# Side-chain swaps in a minibinder for a Micrococcales Nudix hydrolase domain

A phenylalanine on one of the target's loops meets side chains from three different helices of the starting binder. The target is a Nudix hydrolase domain-containing protein from Micrococcales, and the binder is an 84-residue miniprotein. Nothing here is measured: every structure and every effect on binding is computed.

Target sequence: MMTLVGTAATVVLLRDGEHGIEVLLLERPRHTGTFAGAWVFPGGRVDPEDYDAAGSVPPDLEAEPRNPEKDLPAARIAGVRETVEETGLELAPESLVELSCWVPPLQAPKRLRTWFFLAPAPAGEIRLNPGELIDYAWLRPGDALQLHRTGKMLLVAPTFVTLTLLQRFQDAAAALEHAAGAVPETFSSRLLDGYEPDAVIAWHGDEEYPGEGTGQSGDRHRLVMRGSDWRYERN

Starting binder: ESLEDFLRRNRRGGRDDRIAQFILSIYEQFSGDEEALQRFLRALFENFPNLNSRDFRYIYVFIAWFGGGDFDEDDLLDFLRRRR

Co-folded model of the target and the binder:
Amino acid sequence: MMTLVGTAATVVLLRDGEHGIEVLLLERPRHTGTFAGAWVFPGGRVDPEDYDAAGSVPPDLEAEPRNPEKDLPAARIAGVRETVEETGLELAPESLVELSCWVPPLQAPKRLRTWFFLAPAPAGEIRLNPGELIDYAWLRPGDALQLHRTGKMLLVAPTFVTLTLLQRFQDAAAALEHAAGAVPETFSSRLLDGYEPDAVIAWHGDEEYPGEGTGQSGDRHRLVMRGSDWRYERN
Amino acid sequence: ESLEDFLRRNRRGGRDDRIAQFILSIYEQFSGDEEALQRFLRALFENFPNLNSRDFRYIYVFIAWFGGGDFDEDDLLDFLRRRR
């Protein structure tokens, strides 16, 4: 059983642009001997100090820990802190609305359970943290997905799926209201065999999801990855 | 040395064509530094000379889930060791 090594928080900042909803993406630096830096939402690890500020303790680090909501107060604090550190944008903690919780595949190194929040973009100019971030962009979700498809923007799987799901909202208020009225979904990721050369990750409700949460015949909840041609399938 | 020449030298029969095509698709996705990718692939094959097509889906998931993060070659190698 591969345990978690911690919790992280991610904040999807929303604003209304001329052509619809936009999100803030940040370009991470490239590492020597690794791949190009991904474009990510603001965020980072939940630190011991965030748990202290929340008046809570870190949860047990099991492979599939129960009660992910126990991290939520500390994750909210971490999301605000990381956003200020990375962008200079100050958020009220109460402006963060829970969106989703992501659990990486069992085989992943340094498994971090990540809480995703939505928040309206605060006023102010972005001042990137030098040495940690190269650039930023306010993008419509569909434009970011198209840049990924053409190989011009590296997105990681949770970011790609989140952008896909945000495409349905006309404006920031609609997205925030929807998330506020919903129970946050947990994406417990599992890598499927048998699709080589494609890589396929499944979530609860997919017909091939292993174990508890397997869907019915024909049900889809998966991400199919072939080069830069990614497809999120959910019926 | 071109990425194609590097991959040709590291082939091991018919399944190696699938491995090469998978690695090239990763390169195309990232439009990246070809020399960095070659260095990474060299380290990978030196540590795991018997990789098969199933192993490469784990590499792709690692990149797709953790790409651009604070992960290095040792993290990827540890990831591959654990899946075995």

That phenylalanine is target F35. Binder helix 4 covers much of the remaining site, including the loop around target P109 and the acidic pair D193 and E196. Each candidate makes a swap in the incumbent, the best design so far, and is compared with it.

## I63Y

Binder I63, in helix 4, rests against target F35. With tyrosine here, predicted binding is essentially unchanged. The ring keeps F35 and also reaches target L154, so there seems to be room for it but little reward. The starting design remains the incumbent.

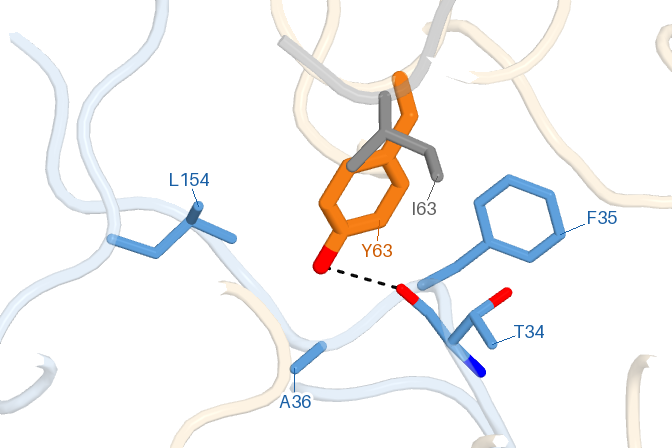
I63Y beside target T34, F35, A36 and L154, with the old side chain gray, the new one orange and target residues blue. These views use one predicted model apiece and draw its polar contacts as dashes; some don't hold up in repeat predictions, and the text doesn't count them.

## S31N

Binder S31, in the loop after helix 2, only grazes target G151. Asparagine leaves predicted binding about level. It brushes target R30 and A36, and binder Y60 adds contact with target G227. One lightly engaged polar side chain apparently substitutes for another. S31 stays.

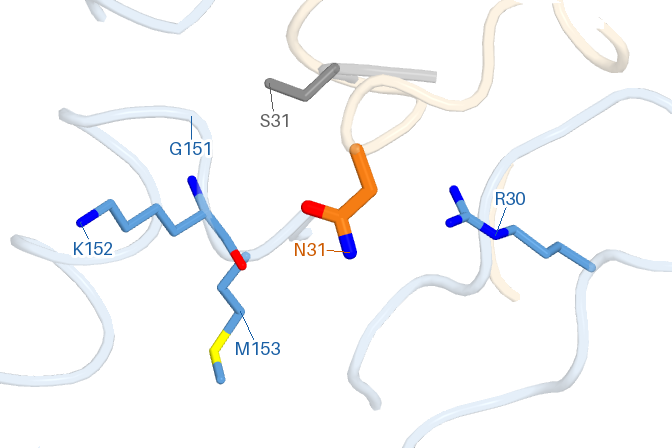
S31N with target R30, G151, K152 and M153.

## F79M

In helix 5, binder F79 lies across target Q107, A108 and P109. The methionine swap is computed to be neutral. M79 keeps Q107 and P109 while giving up A108, suggesting that a flexible nonpolar chain can stand in for the ring. The swap is not kept.

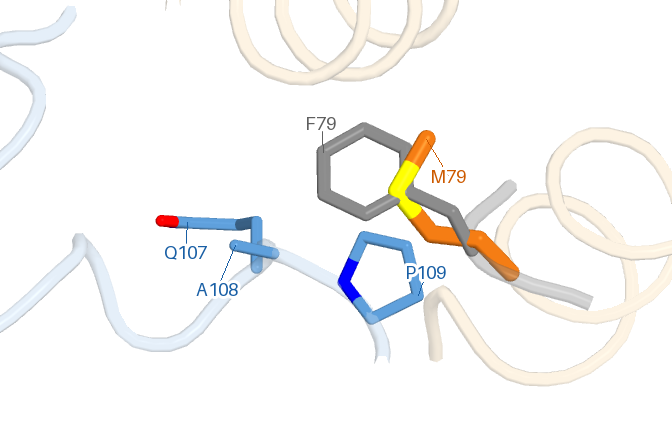
F79M next to target Q107, A108 and P109.

## E73D

Binder E73, also in helix 5, makes glancing contact with target G33. Shortening it to aspartate is predicted to strengthen binding greatly. D73 hydrogen-bonds to target T34, probably because the shorter chain holds its carboxylate at a better distance.

The modelled interface shifts elsewhere too. Binder R18 gains target E196 and P197, and binder Q21 gains P197, while binder F30 loses target F35 and binder F79 loses A108 and P109. The new bond may therefore be only part of the explanation. E73D becomes the incumbent.

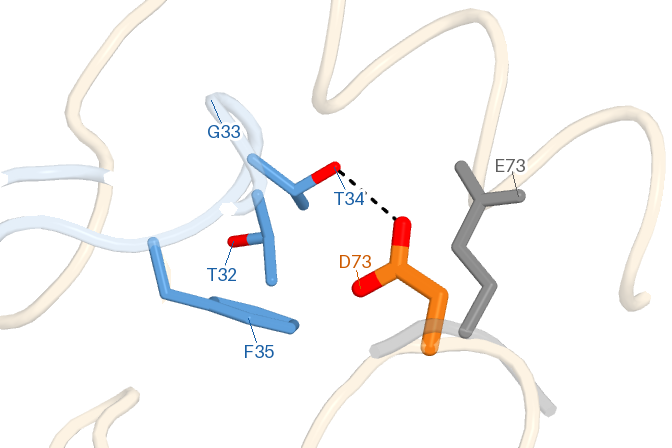
E73D alongside target T32, G33, T34 and F35.

## F40W

From helix 3, binder F40 leans on target T34 and F35. Tryptophan makes no appreciable difference to predicted binding. It touches the same residues, so the extra bulk seems to add little. The bond from binder D73 to T34 disappears without an evident penalty, another reason not to credit that bond alone for the earlier gain. F40 is retained.

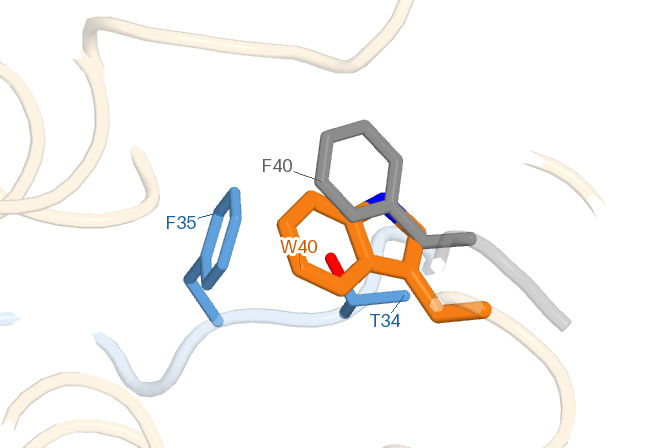
F40W with target T34 and F35.

## Q21E

Binder Q21, in helix 2, sits against target P197. Predicted binding is sharply reduced by glutamate. E21 hardly reaches P197, binder R18 loses that proline too, and the salt bridge from binder R54 to target D193 breaks. Target E196 and D198 flank the proline, so repulsion of the added negative charge is a likely cause. Q21 stays.

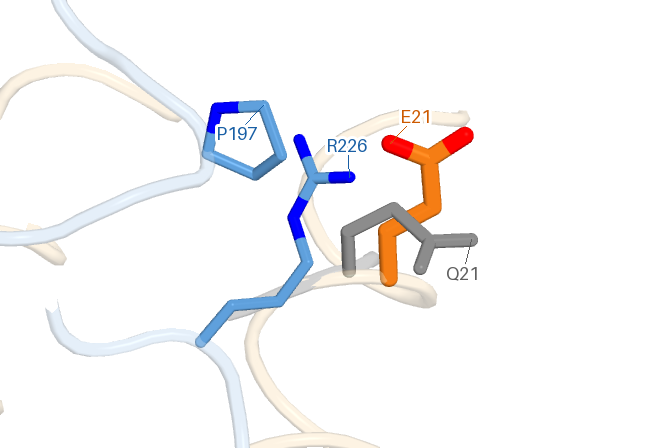
Q21E near target P197 and R226.

## R57V

Binder R57, in helix 4, forms salt bridges with target D193 and E196, hydrogen-bonds to the L192 backbone, and lies along L191 and A199. Valine is computed to be unfavorable. It offers only packing against E196, P197 and A199, and binder F22 loses E196 and P197. A short, uncharged branch presumably cannot replace arginine's reach and charge pairing. The incumbent stands.

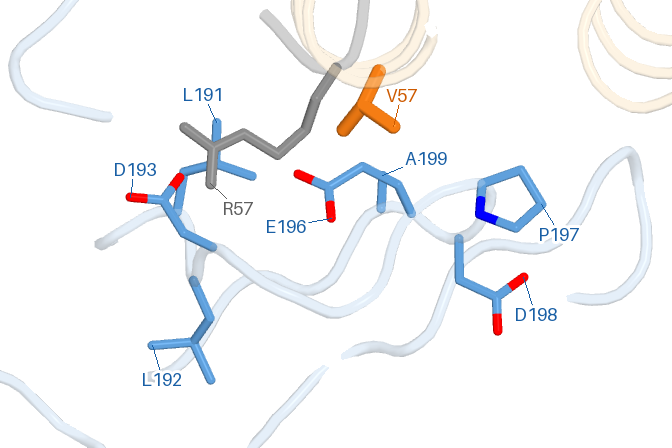
R57V with target L191, L192, D193, E196, P197 and A199.

## I63L

Binder I63 still contacts target F35 in the incumbent. With leucine, predicted binding is improved. L63 has the same partner, but nearby binder A64 gains target M225, and binder G68 forms a backbone hydrogen bond with target A36. Binder R57 loses some packing against D193.

Leucine branches farther from the backbone and suits helices better than isoleucine, which may help this end of helix 4 settle. Tyrosine's neutral result in the starting design suggests that shape matters more than size. The incumbent now carries E73D+I63L.

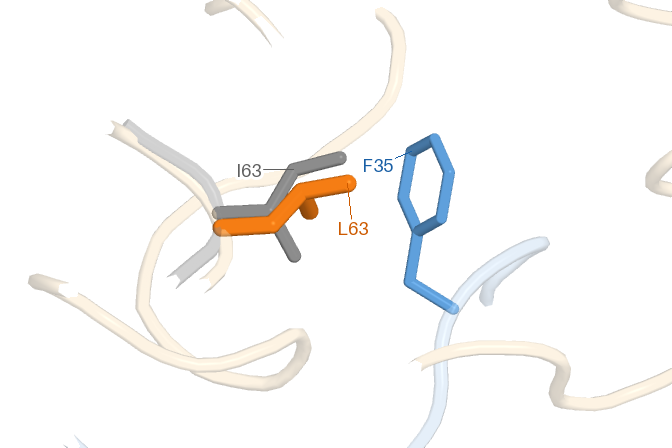
I63L against target F35.

## E28Q

Binder E28, in helix 2, hydrogen-bonds to target S228. The swap to glutamine is predicted to weaken binding markedly. Q28 only skims S228 and G151, and binder R18 and Q21 slip off target P197. New hydrogen bonds from binder Q29 and S31 do not compensate. The carboxylate, a stronger acceptor than an amide, may hold helix 2 in register. E28 is kept.

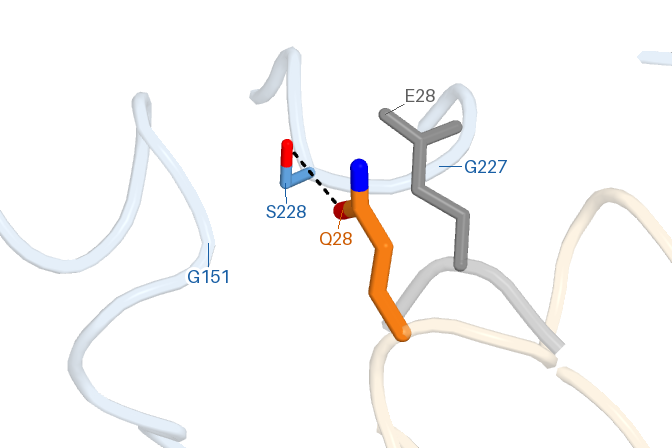
E28Q with target G151, G227 and S228.

## F66Y

Binder F66, in helix 4, covers target A108 and P109. Tyrosine leaves predicted binding much as it was. Y66 keeps A108 and hydrogen-bonds to the target K110 backbone, but loses P109, so the gain and loss plausibly cancel. F66 remains.

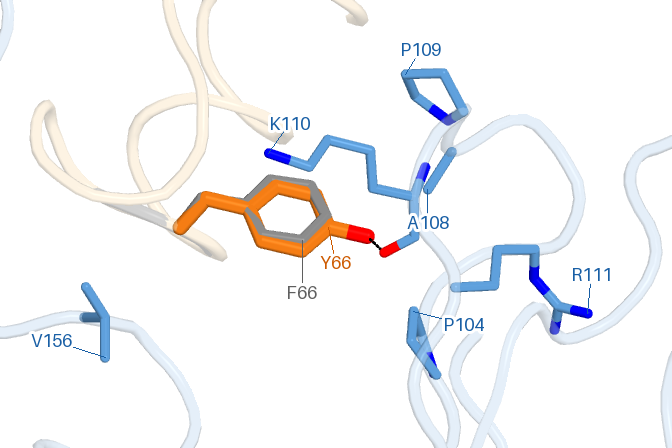
F66Y among target P104, A108, P109, K110, R111 and V156.

## F79W

In the incumbent, binder F79 contacts only target Q107. Tryptophan reduces predicted binding. W79 adds a hydrogen bond to the Q107 backbone and reaches P109. However, binder D75 loses its salt bridge with target K110, binder L76 leaves F35, and binder G32 loses its backbone bond to T34. The large ring may displace helix 5, a problem the slimmer methionine did not show. F79 stays.

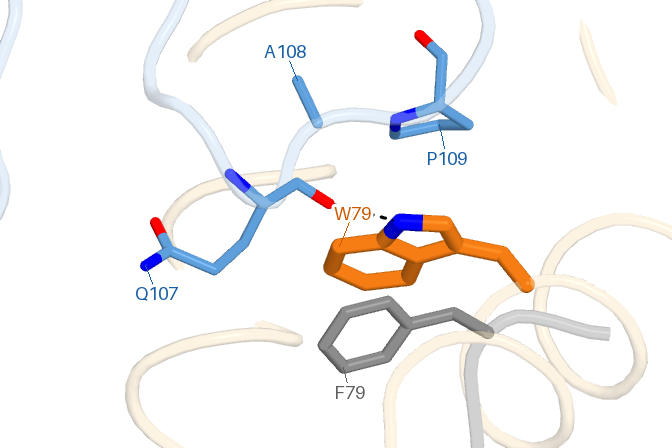
F79W beside target Q107, A108 and P109.

## S31G

Binder S31 now lies lightly against target T34 and A36. Glycine is computed to be strongly unfavorable. Its own contacts are just as faint and do not explain the result. Helix 2, though, loses the bonds from binder Q21 to target R226 and from binder E28 to target S228. Since asparagine was tolerated earlier, glycine's flexibility may be loosening the loop and the helix before it. The swap is dropped.

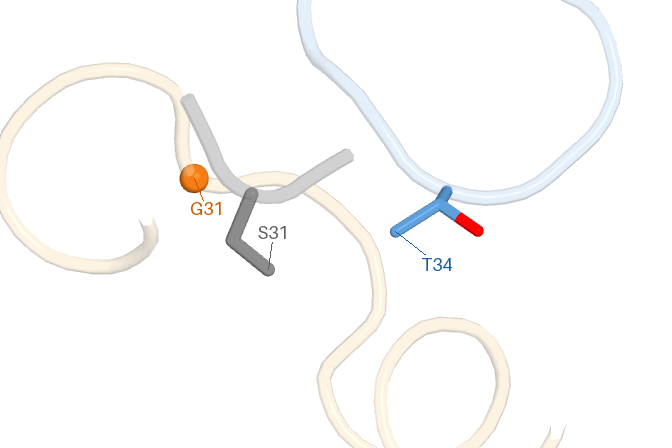
S31G near target T34.

## G32A

Binder G32, in the same loop, makes a backbone hydrogen bond with target T34. For alanine, predicted binding is about the same. The bond survives and the methyl group meets target F35 and A36, so a small side chain appears to fit without adding much. The incumbent keeps G32.

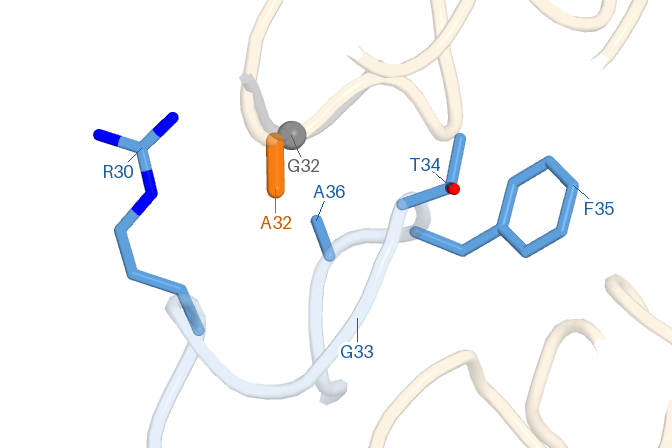
G32A with target R30, G33, T34, F35 and A36.

## D5E

Binder D5, in helix 1, has no persistent contact with the target. Glutamate has no notable effect on predicted binding. E5 also stays clear of the target and preserves the charge, which probably accounts for the result. D5 is retained.

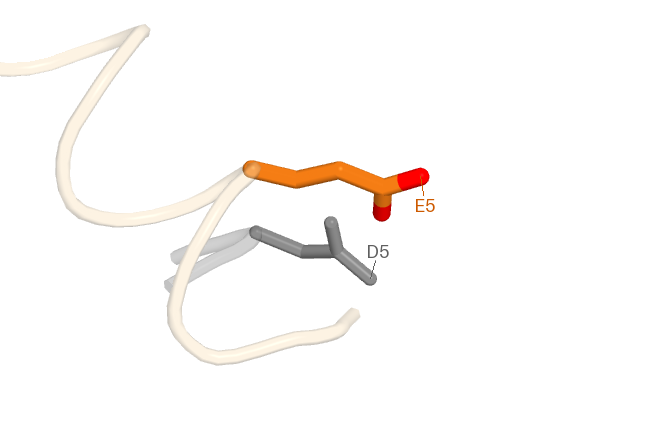
D5E, with no target residue close enough to draw.

## L37N

Binder L37, in helix 3, nestles against target T34 and F35. Asparagine is predicted to weaken binding substantially. N37 loses F35 and scarcely meets T34, while binder R18 and Q21 lose target P197. A polar amide is likely a poor partner for the phenyl ring, and the disruption seems to spread. L37 stays.

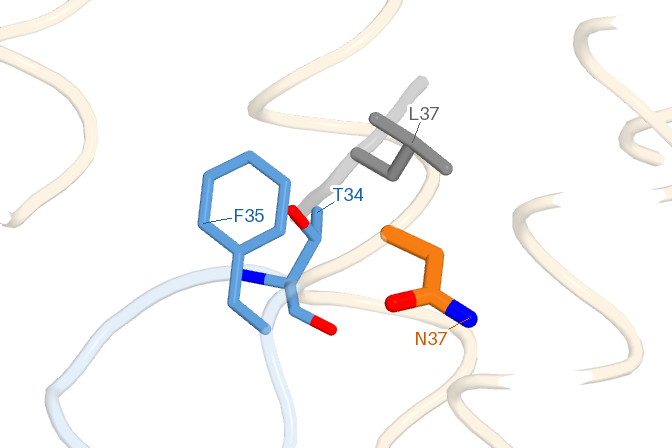
L37N with target T34 and F35.

## The resulting design

The best design is E73D+I63L. Its predicted binding is much improved over the start, and its interface is modelled with confidence.

Final binder: ESLEDFLRRNRRGGRDDRIAQFILSIYEQFSGDEEALQRFLRALFENFPNLNSRDFRYIYVFLAWFGGGDFDDDDLLDFLRRRR

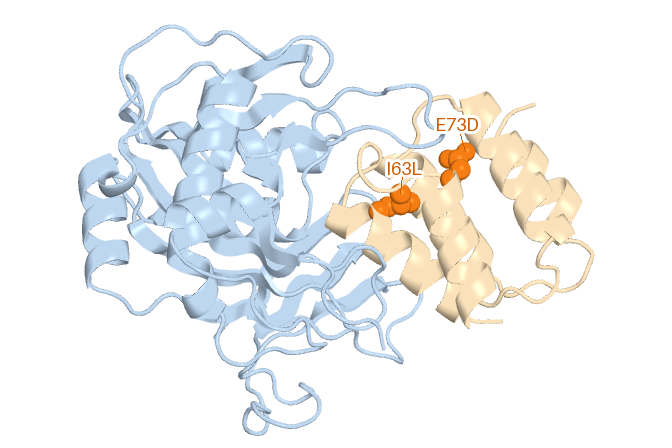
The final complex, with the target pale blue, the binder pale orange and the side chains that differ from the start as orange spheres.

## What this target wants from a binder

Around target F35, the predictions favor nonpolar side chains: leucine at binder positions 37 and 63, with an aromatic ring at 40 and L76 alongside. They also favor aspartate over glutamate at binder position 73, next to target T34.

Along the target's acidic loop, they favor arginine at binder position 57 and neutral glutamine at 21. Glutamate is preferred at binder position 28, facing target S228. Near target Q107 to P109, binder position 66 accepts phenylalanine or tyrosine, and 79 accepts phenylalanine or methionine.

Binder Y60 and W65 also carry much of the modelled interface. Y60 hydrogen-bonds to target G227 and W230, and W65 lies among target P104, P105, P158 and I201. Neither is varied here, so their preferences are untested.

The predictions argue against an acid at binder position 21, loss of charge at 28 or 57, glycine at 31, a polar amide at 37 and tryptophan at 79. An added contact is not enough on its own, and the swaps computed to be favorable are subtle changes in length or branching.